Designing a minibinder against a MarR family regulator

The target is a DNA-binding transcriptional regulator of the MarR family. Its site is largely helical, with hydrophobic patches bordered by polar and charged side chains. The binder, 63 residues long, lays two helices across it.

Target sequence: MPSKTFQQSVLDLMQAVGLLLRRARNEGGTSELSMTESVVMSRLANDGPATTAALARAEGMKPQSMGTTVNSLEEMGIVKRKPHATDGRQMLIELTPKGVQLRKQNREAKQMWLSQAIAELDADERDTLFRAADIIRKLAGK

Starting binder: DDDDDGDFSSELLAVLASLFEVFKEYYREYLKNNGDELSEEEKKKLKSEFREFARLYIVFPDI

Co-folded model of the target and the binder:
Amino acid sequence: MPSKTFQQSVLDLMQAVGLLLRRARNEGGTSELSMTESVVMSRLANDGPATTAALARAEGMKPQSMGTTVNSLEEMGIVKRKPHATDGRQMLIELTPKGVQLRKQNREAKQMWLSQAIAELDADERDTLFRAADIIRKLAGK
Amino acid sequence: DDDDDGDFSSELLAVLASLFEVFKEYYREYLKNNGDELSEEEKKKLKSEFREFARLYIVFPDI
Repeated sequence: MPSKTFQQSVLDLMQAVGLLLRRARNEGGTSELSMTESVVMSRLANDGPATTAALARAEGMKPQSMGTTVNSLEEMGIVKRKPHATDGRQMLIELTPKGVQLRKQNREAKQMWLSQAIAELDADERDTLFRAADIIRKLAGK
Repeated sequence: DDDDDGDFSSELLAVLASLFEVFKEYYREYLKNNGDELSEEEKKKLKSEFREFARLYIVFPDI
């Protein structure tokens, strides 16, 4: 079994990656969105239109709570409701063109911020980070 | 060499977001092997960090 010092070092790495991803998310222009709102946008972009009930199940939330999240996104113009193609009693939630464009802009802002942050590192720091990325790809199976 | 930061930045973010499955397995094993030694507060913190990392994976899809 790995030692406790080694195990703590792996947890510290996970925390550092999480801090970087959280900072990148904040720089990507999602500061006015909750994490739940951001997750809903991503699920709709990746999986297509969904009912509020399906979104609630995917997030382990009550339908009423997910309904509040969807209403907030609709008020921002990020999602819209349309009738279900085969069951008119159900409403599908889907991204609007504004929602699609916002997601693209947020990704581009994250990339720009990280590129600038890396450019401020010294040469040894950048080299270490690039070597770490190769190791991370190896761990992920690339 | 060091000036290709733009393309590397987008790939790095994607790779970091895709680490979820590796850390998921490590987190599970760590709790299994050390759970009896952790305070309830330490367990709560670890579970919260794992949940937030998992949600970051959802918002940073592998592209």

Every structure and binding effect described here is computed, not measured. Each mutant is compared with the template, the best design so far, which is initially the starting binder. Mutations are always in the binder, and the residues they touch belong to the target.

Relative to the template, L13I+V15E is predicted to bind worse. Leu13 rests against the target's Gln111 and Leu114, and Val15 against Ile136 and Arg137. The mutant cannot be docked reliably. A charge beside Ile136 may be costly, as may a β-branched residue at helical position 13.

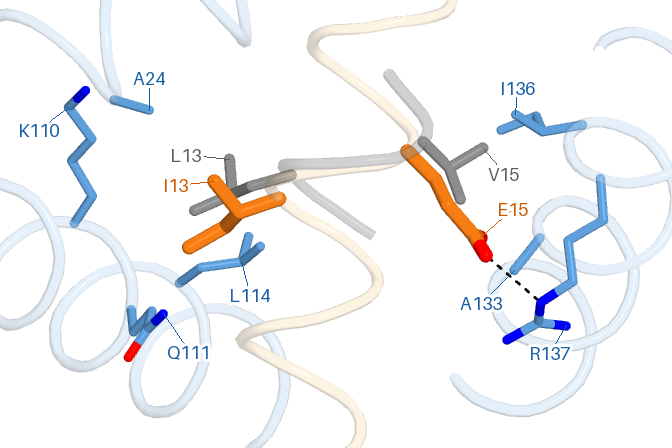
L13I+V15E near target Leu114 and Ile136, with old side chains gray, new ones orange and target residues blue. Dashes in these pictures mark polar contacts in a single prediction; the text follows the consensus of the predictions, so the two can differ.

S9V+R55Q is expected to make the binder less potent. Ser9 hydrogen-bonds to the backbone of target Ser115, while Arg55 hydrogen-bonds to Thr36 and forms a salt bridge with Glu59. No dependable complex emerges, but valine lacks the hydroxyl, and glutamine the charge, that these partners use.

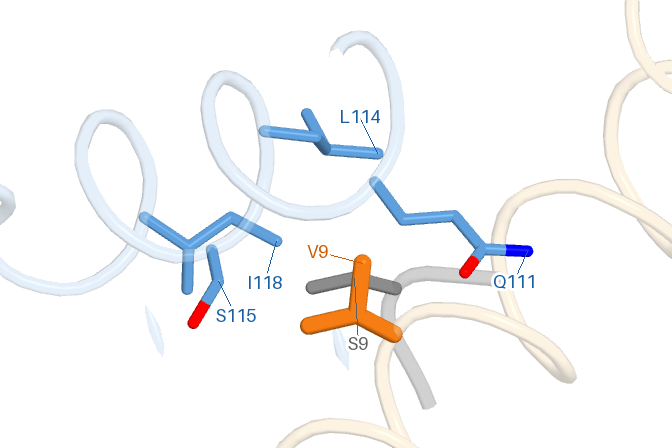
S9V beside target Leu114 and Ser115.

The predicted interaction suffers with L12H+Y30S. Leu12 nestles against the target's Leu114 and Leu129, and Tyr30 covers Gln7 and Leu11. The mutant's placement is uncertain. Both mutations put more polar groups against leucines, plausibly weakening either end of the first helix.

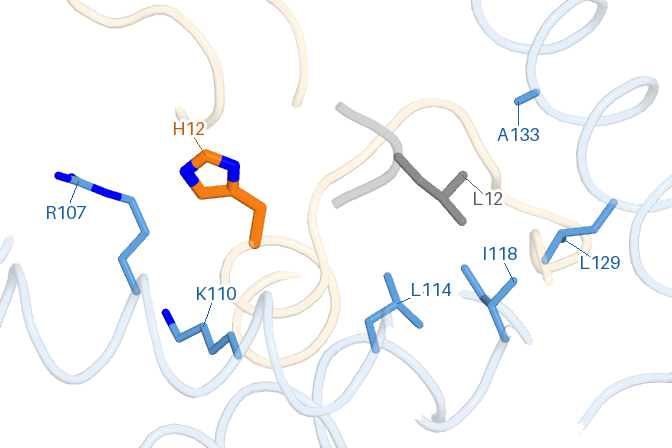
L12H, overlaid on the earlier pose, near target Leu114 and Leu129.

Between G6T+L56W and the template, the computed advantage goes to the template. Gly6 only grazes target Ser115, whereas Leu56 fits among Leu21, Arg22 and Met35. Tryptophan may be too large for that space, though without a trustworthy model the loss of glycine's flexibility cannot be excluded.

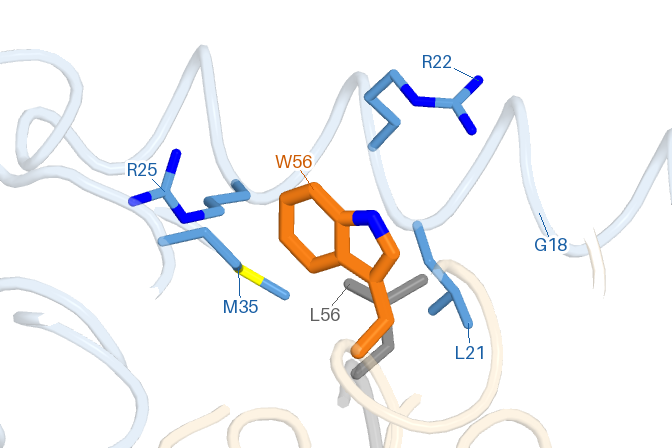
L56W among target Leu21, Arg22 and Met35.

Should F8L+L13M be made, recognition is expected to continue about unaltered. Phe8 contacts the target's Ile118 and Phe130, but neither new side chain keeps a steady partner. The binder's Val15 gains Ala133, while its Ser9 loses the hydrogen bond and its Leu16 leaves Val17. The contacts do not explain why these losses cost so little.

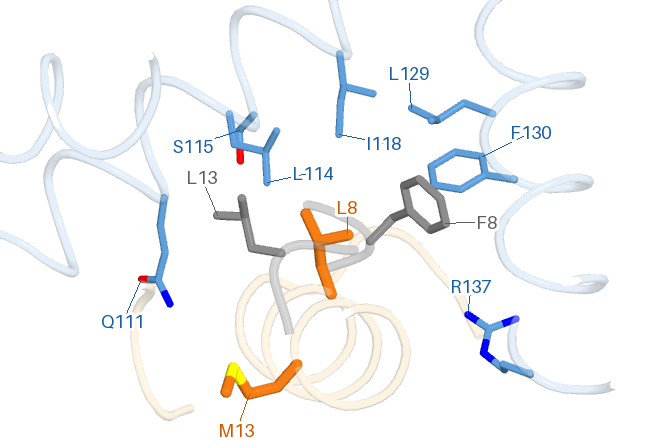
F8L+L13M near target Leu114, Ile118 and Phe130.

For L19R+E52R, the predicted consequence is a loss of binding. Leu19 lies on target Ile136, and Glu52 brushes Arg22. The mutant finds no convincing position, perhaps because one arginine brings charge to a hydrophobic contact and the other faces a like charge.

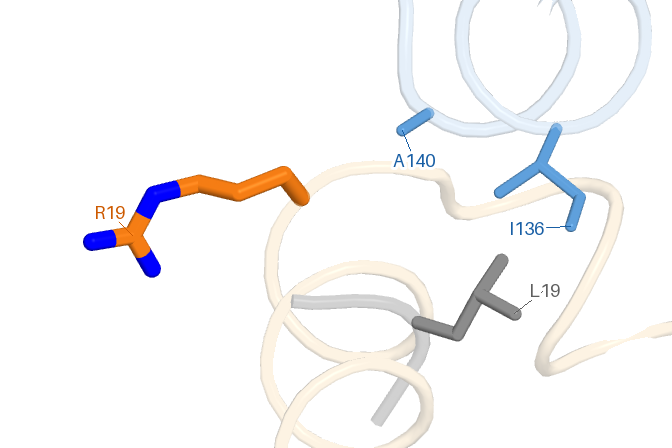
L19R, overlaid on the earlier pose, beside target Ile136 and Ala140.

L13M+I58P is predicted to bind less well than the template, and its docking is unresolved. Ile58 normally meets the target's Val39 and Arg43. Since L13M was tolerated alongside F8L, suspicion falls on proline, which lacks a backbone amide hydrogen and may distort the second helix.

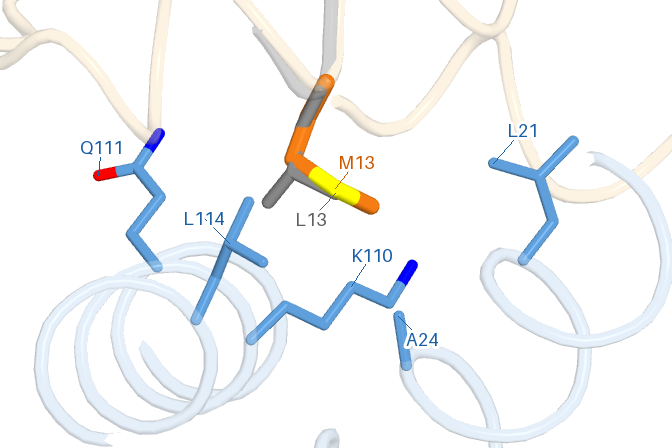
L13M near target Gln111 and Leu114.

Y26L+F60M is expected to leave the binder about equally potent, although an unreliable model makes the tie doubtful. Tyr26 covers the target's Gln7, Val10 and Leu11 and hydrogen-bonds to the Gln7 backbone. Phe60 lies against Ala24, Arg25 and Lys110. Both replacements are hydrophobic, which might preserve some packing.

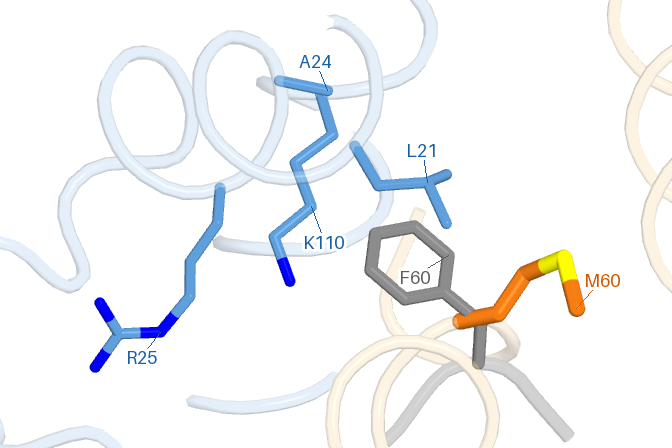
F60M near target Ala24, Arg25 and Lys110.

The modelled interaction is essentially unaffected by D2S+E11Y. Position 2 has no stable contact before or after. Glu11 gives up a salt bridge with target Arg137, while Tyr11 leans on Ala133 and Arg137 and hydrogen-bonds to Asp134, apparently an even trade.

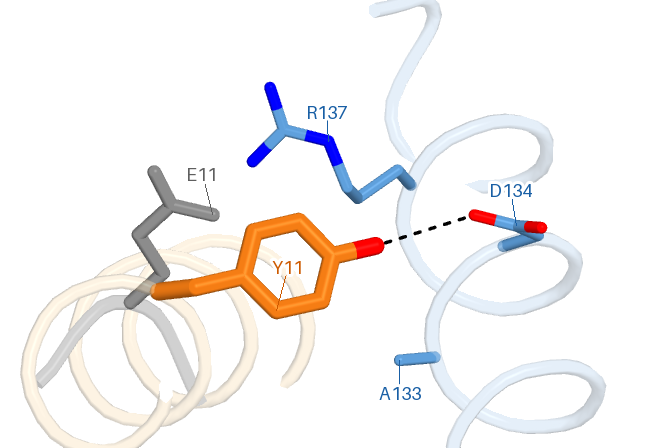
E11Y with target Ala133, Asp134 and Arg137.

Set against F8E+F60Q, the template has the predicted advantage. The mutant has no well-defined binding mode. It removes aromatic rings from both helices, and glutamate seems especially ill suited to the target's nonpolar Ile118 and Phe130.

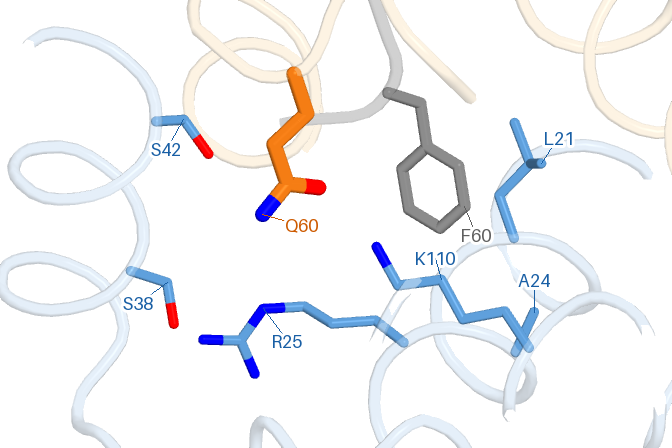
F60Q near target Leu21, Ala24 and Lys110.

With Y30N+F60G, recognition is expected to deteriorate. Asparagine offers less cover for target Leu11, while glycine leaves nothing to meet Ala24 and Lys110 and tends to destabilize helices. These are inferences from the template, as the mutant cannot be placed with confidence.

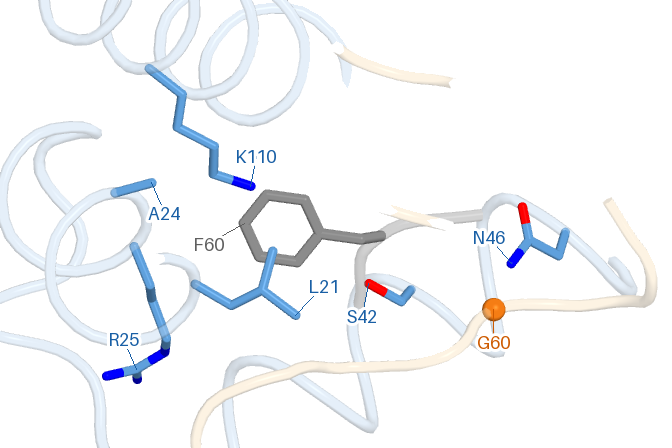
F60G, overlaid on the earlier pose, near target Ala24 and Lys110.

S9F+L13E brings a computed loss in complex formation, with no credible arrangement of the chains. Both positions border target Leu114. Phenylalanine may crowd the space Ser9 occupies beside Ser115, and glutamate puts a charge where leucine supplied hydrophobic contact.

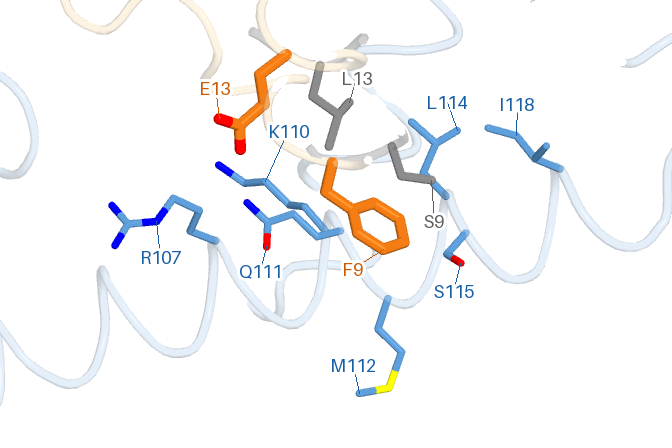
S9F+L13E, overlaid on the earlier pose, near target Gln111, Leu114 and Ser115.

S9D+F60W is computed to bind worse than the template. Aspartate brings charge close to target Leu114, and tryptophan may overfill the space by Ala24. The model is too uncertain to separate these possibilities.

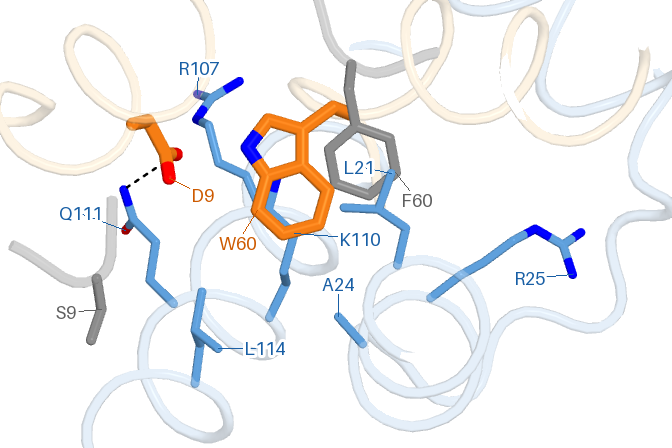
S9D+F60W near target Ala24, Lys110 and Leu114.

F53L+Y57F is predicted to render the binder more potent. Phe53 sits over the target's Val17 and Gly18, whereas Leu53 turns to Met14. Tyr57 has no lasting contact, but Phe57 reaches Val17 and Leu21. Removing the hydroxyl and shrinking its neighbor may let the ring settle onto this nonpolar patch, even though the binder's Ser9 and Leu13 slip off Leu114 and Ser9 loses its hydrogen bond. This mutant becomes the template.

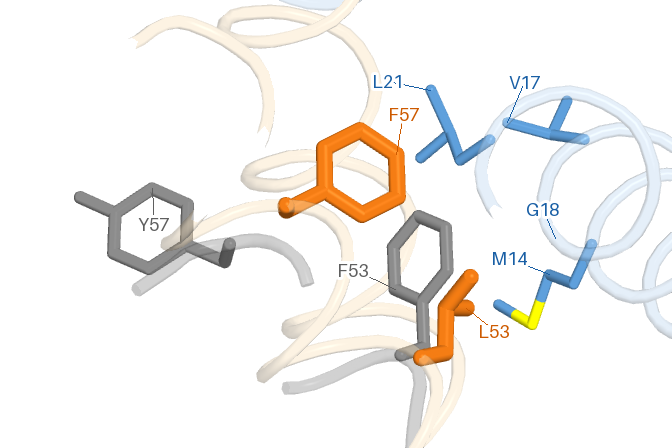
F53L+Y57F against target Met14, Val17, Gly18 and Leu21.

Binding is predicted to suffer with L53V+D62W. Val53 keeps target Met14 and adds Gln15, but Trp62 holds no steady contact, whereas Asp62 forms a salt bridge with Arg103 and hydrogen-bonds to Ser42 and Arg107. The binder shifts, regaining contacts near Leu114 while losing others at Gln7, Leu11 and Val17. The missing acidic anchor is the likelier cause.

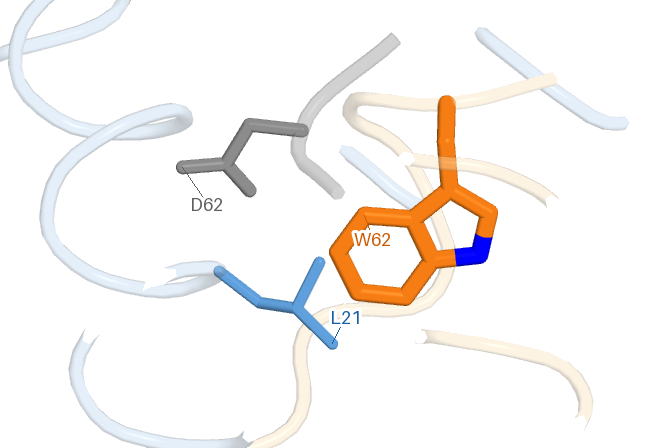
D62W, with the old binder overlaid on the new pose and target Leu21 drawn.

In the comparison with S9V+Y26F, the predicted advantage goes to the mutant. Ser9 now only skims target Gln111, whereas Val9 rests on Ser115. Tyr26 touches just Val10, but Phe26 spreads over Gln7, Val10, Leu11 and Met14. With neither hydroxyl hydrogen-bonding to the target in this template, nonpolar replacements may fit better. The result also casts suspicion on R55Q in the earlier S9V mutant, although the background differs. Both mutations are kept.

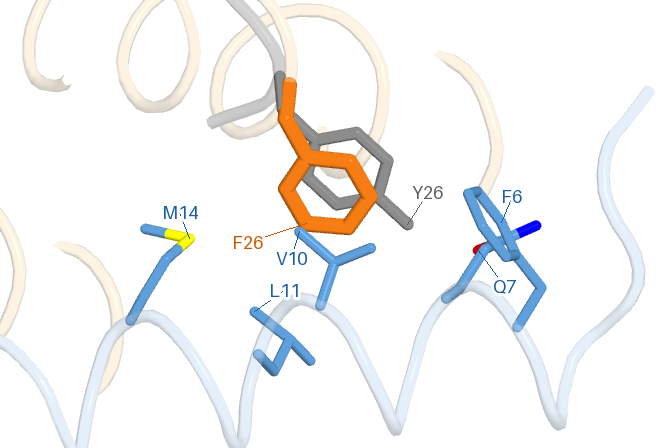
Y26F against target Gln7, Val10, Leu11 and Met14.

Should L16M+I63R be made, recognition is expected to improve. Met16, like Leu16, is only in light contact with target Leu21. Ile63 grazes Arg107, whereas Arg63 hydrogen-bonds to Asn46 and, through its backbone, to Arg103. The binder's Phe60 also gains a backbone hydrogen bond to Lys110, and its Asp62 a salt bridge with that lysine. A better-secured tail may explain the gain, and the pair enters the template.

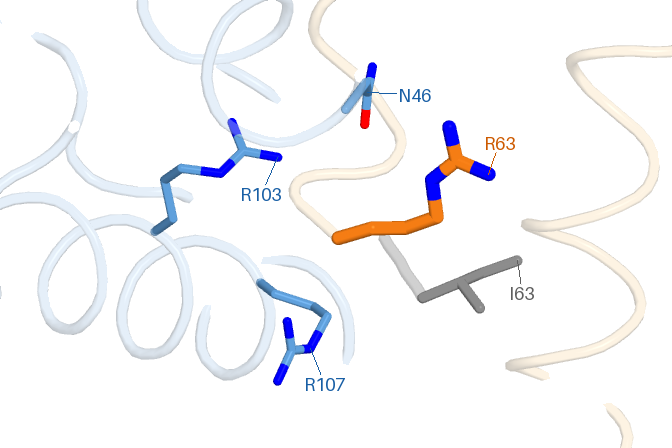
I63R with target Asn46, Arg103 and Arg107.

The modelled consequence of D4F+R55V is weaker binding. Position 4 stays clear of the target either way. Val55 retains Met35 and Val39 but loses arginine's hydrogen bond to Thr36 and salt bridge with Glu59. Together with R55Q, this suggests that the position needs a long, positively charged side chain.

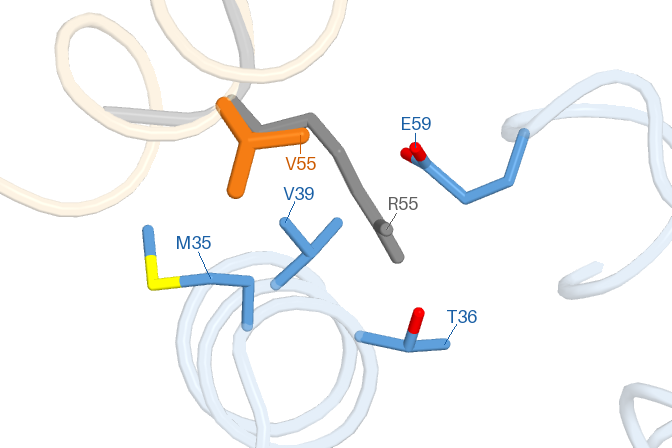
R55V near target Met35, Thr36, Val39 and Glu59.

Relative to the template, F8W+L13Y is predicted to bind better. Phe8 touches target Phe130, while Trp8 lies instead across Leu114 and Ser115. Tyr13 turns a packing contact with Gln111 into a hydrogen bond, and the binder's Met16 settles onto Leu21. The larger rings may suit this stretch of helix, though their contributions cannot be separated. Both are retained.

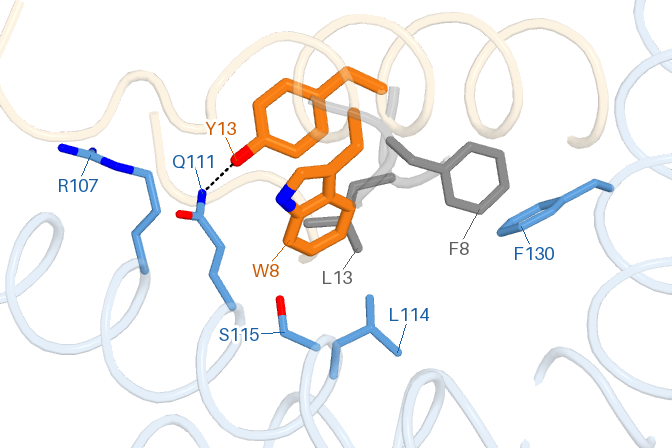
F8W+L13Y near target Gln111, Leu114, Ser115 and Phe130.

The best design thus carries F8W+S9V+L13Y+L16M+Y26F+F53L+Y57F+I63R. It is predicted to bind far better than the starting binder, with a confidently modelled interface.

Final binder: DDDDDGDWVSELYAVMASLFEVFKEFYREYLKNNGDELSEEEKKKLKSEFRELARLFIVFPDR

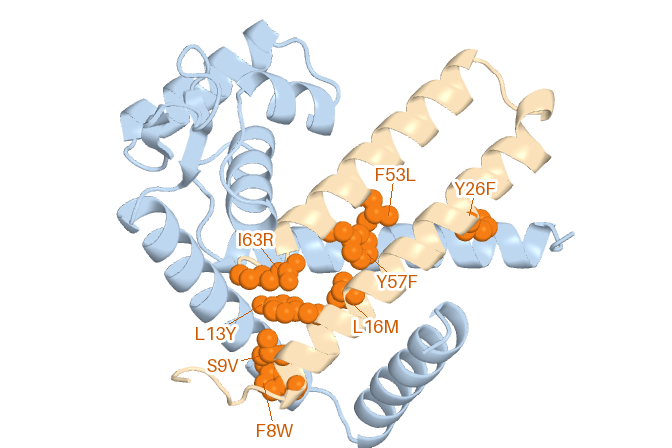
The final complex, with the target pale blue, the binder pale orange and side chains that differ from the start as orange spheres.

The predictions favor a hydrophobic core on the target's first helix. The binder's Phe23, Phe26, Tyr30, Leu53, Leu56 and Phe57 cover the stretch from Gln7 to Arg22, with phenylalanine apparently preferable to tyrosine at 26 and 57. Its Val15 and Leu19 cover target Ile136, and its Phe60 spans Leu21, Ala24, Lys110 and Leu114. Near the target's Gln111 to Ser115, the favored binder residues are a large aromatic at 8, a small nonpolar residue at 9 and a hydrogen-bonding ring at 13.

Around this core, the models favor matched charges: binder Arg55 with target Glu59, and binder Asp62 with target Arg103 and Lys110. Binder position 11 accepts glutamate or tyrosine. The changes to avoid are charges at binder positions 8, 9, 13, 15 and 19, proline in the second helix, tryptophan at 56 or 60, smaller polar residues or glycine at 30 and 60, and removal of either charged anchor. Because every mutation was tested with a partner, these preferences remain inferences about individual positions.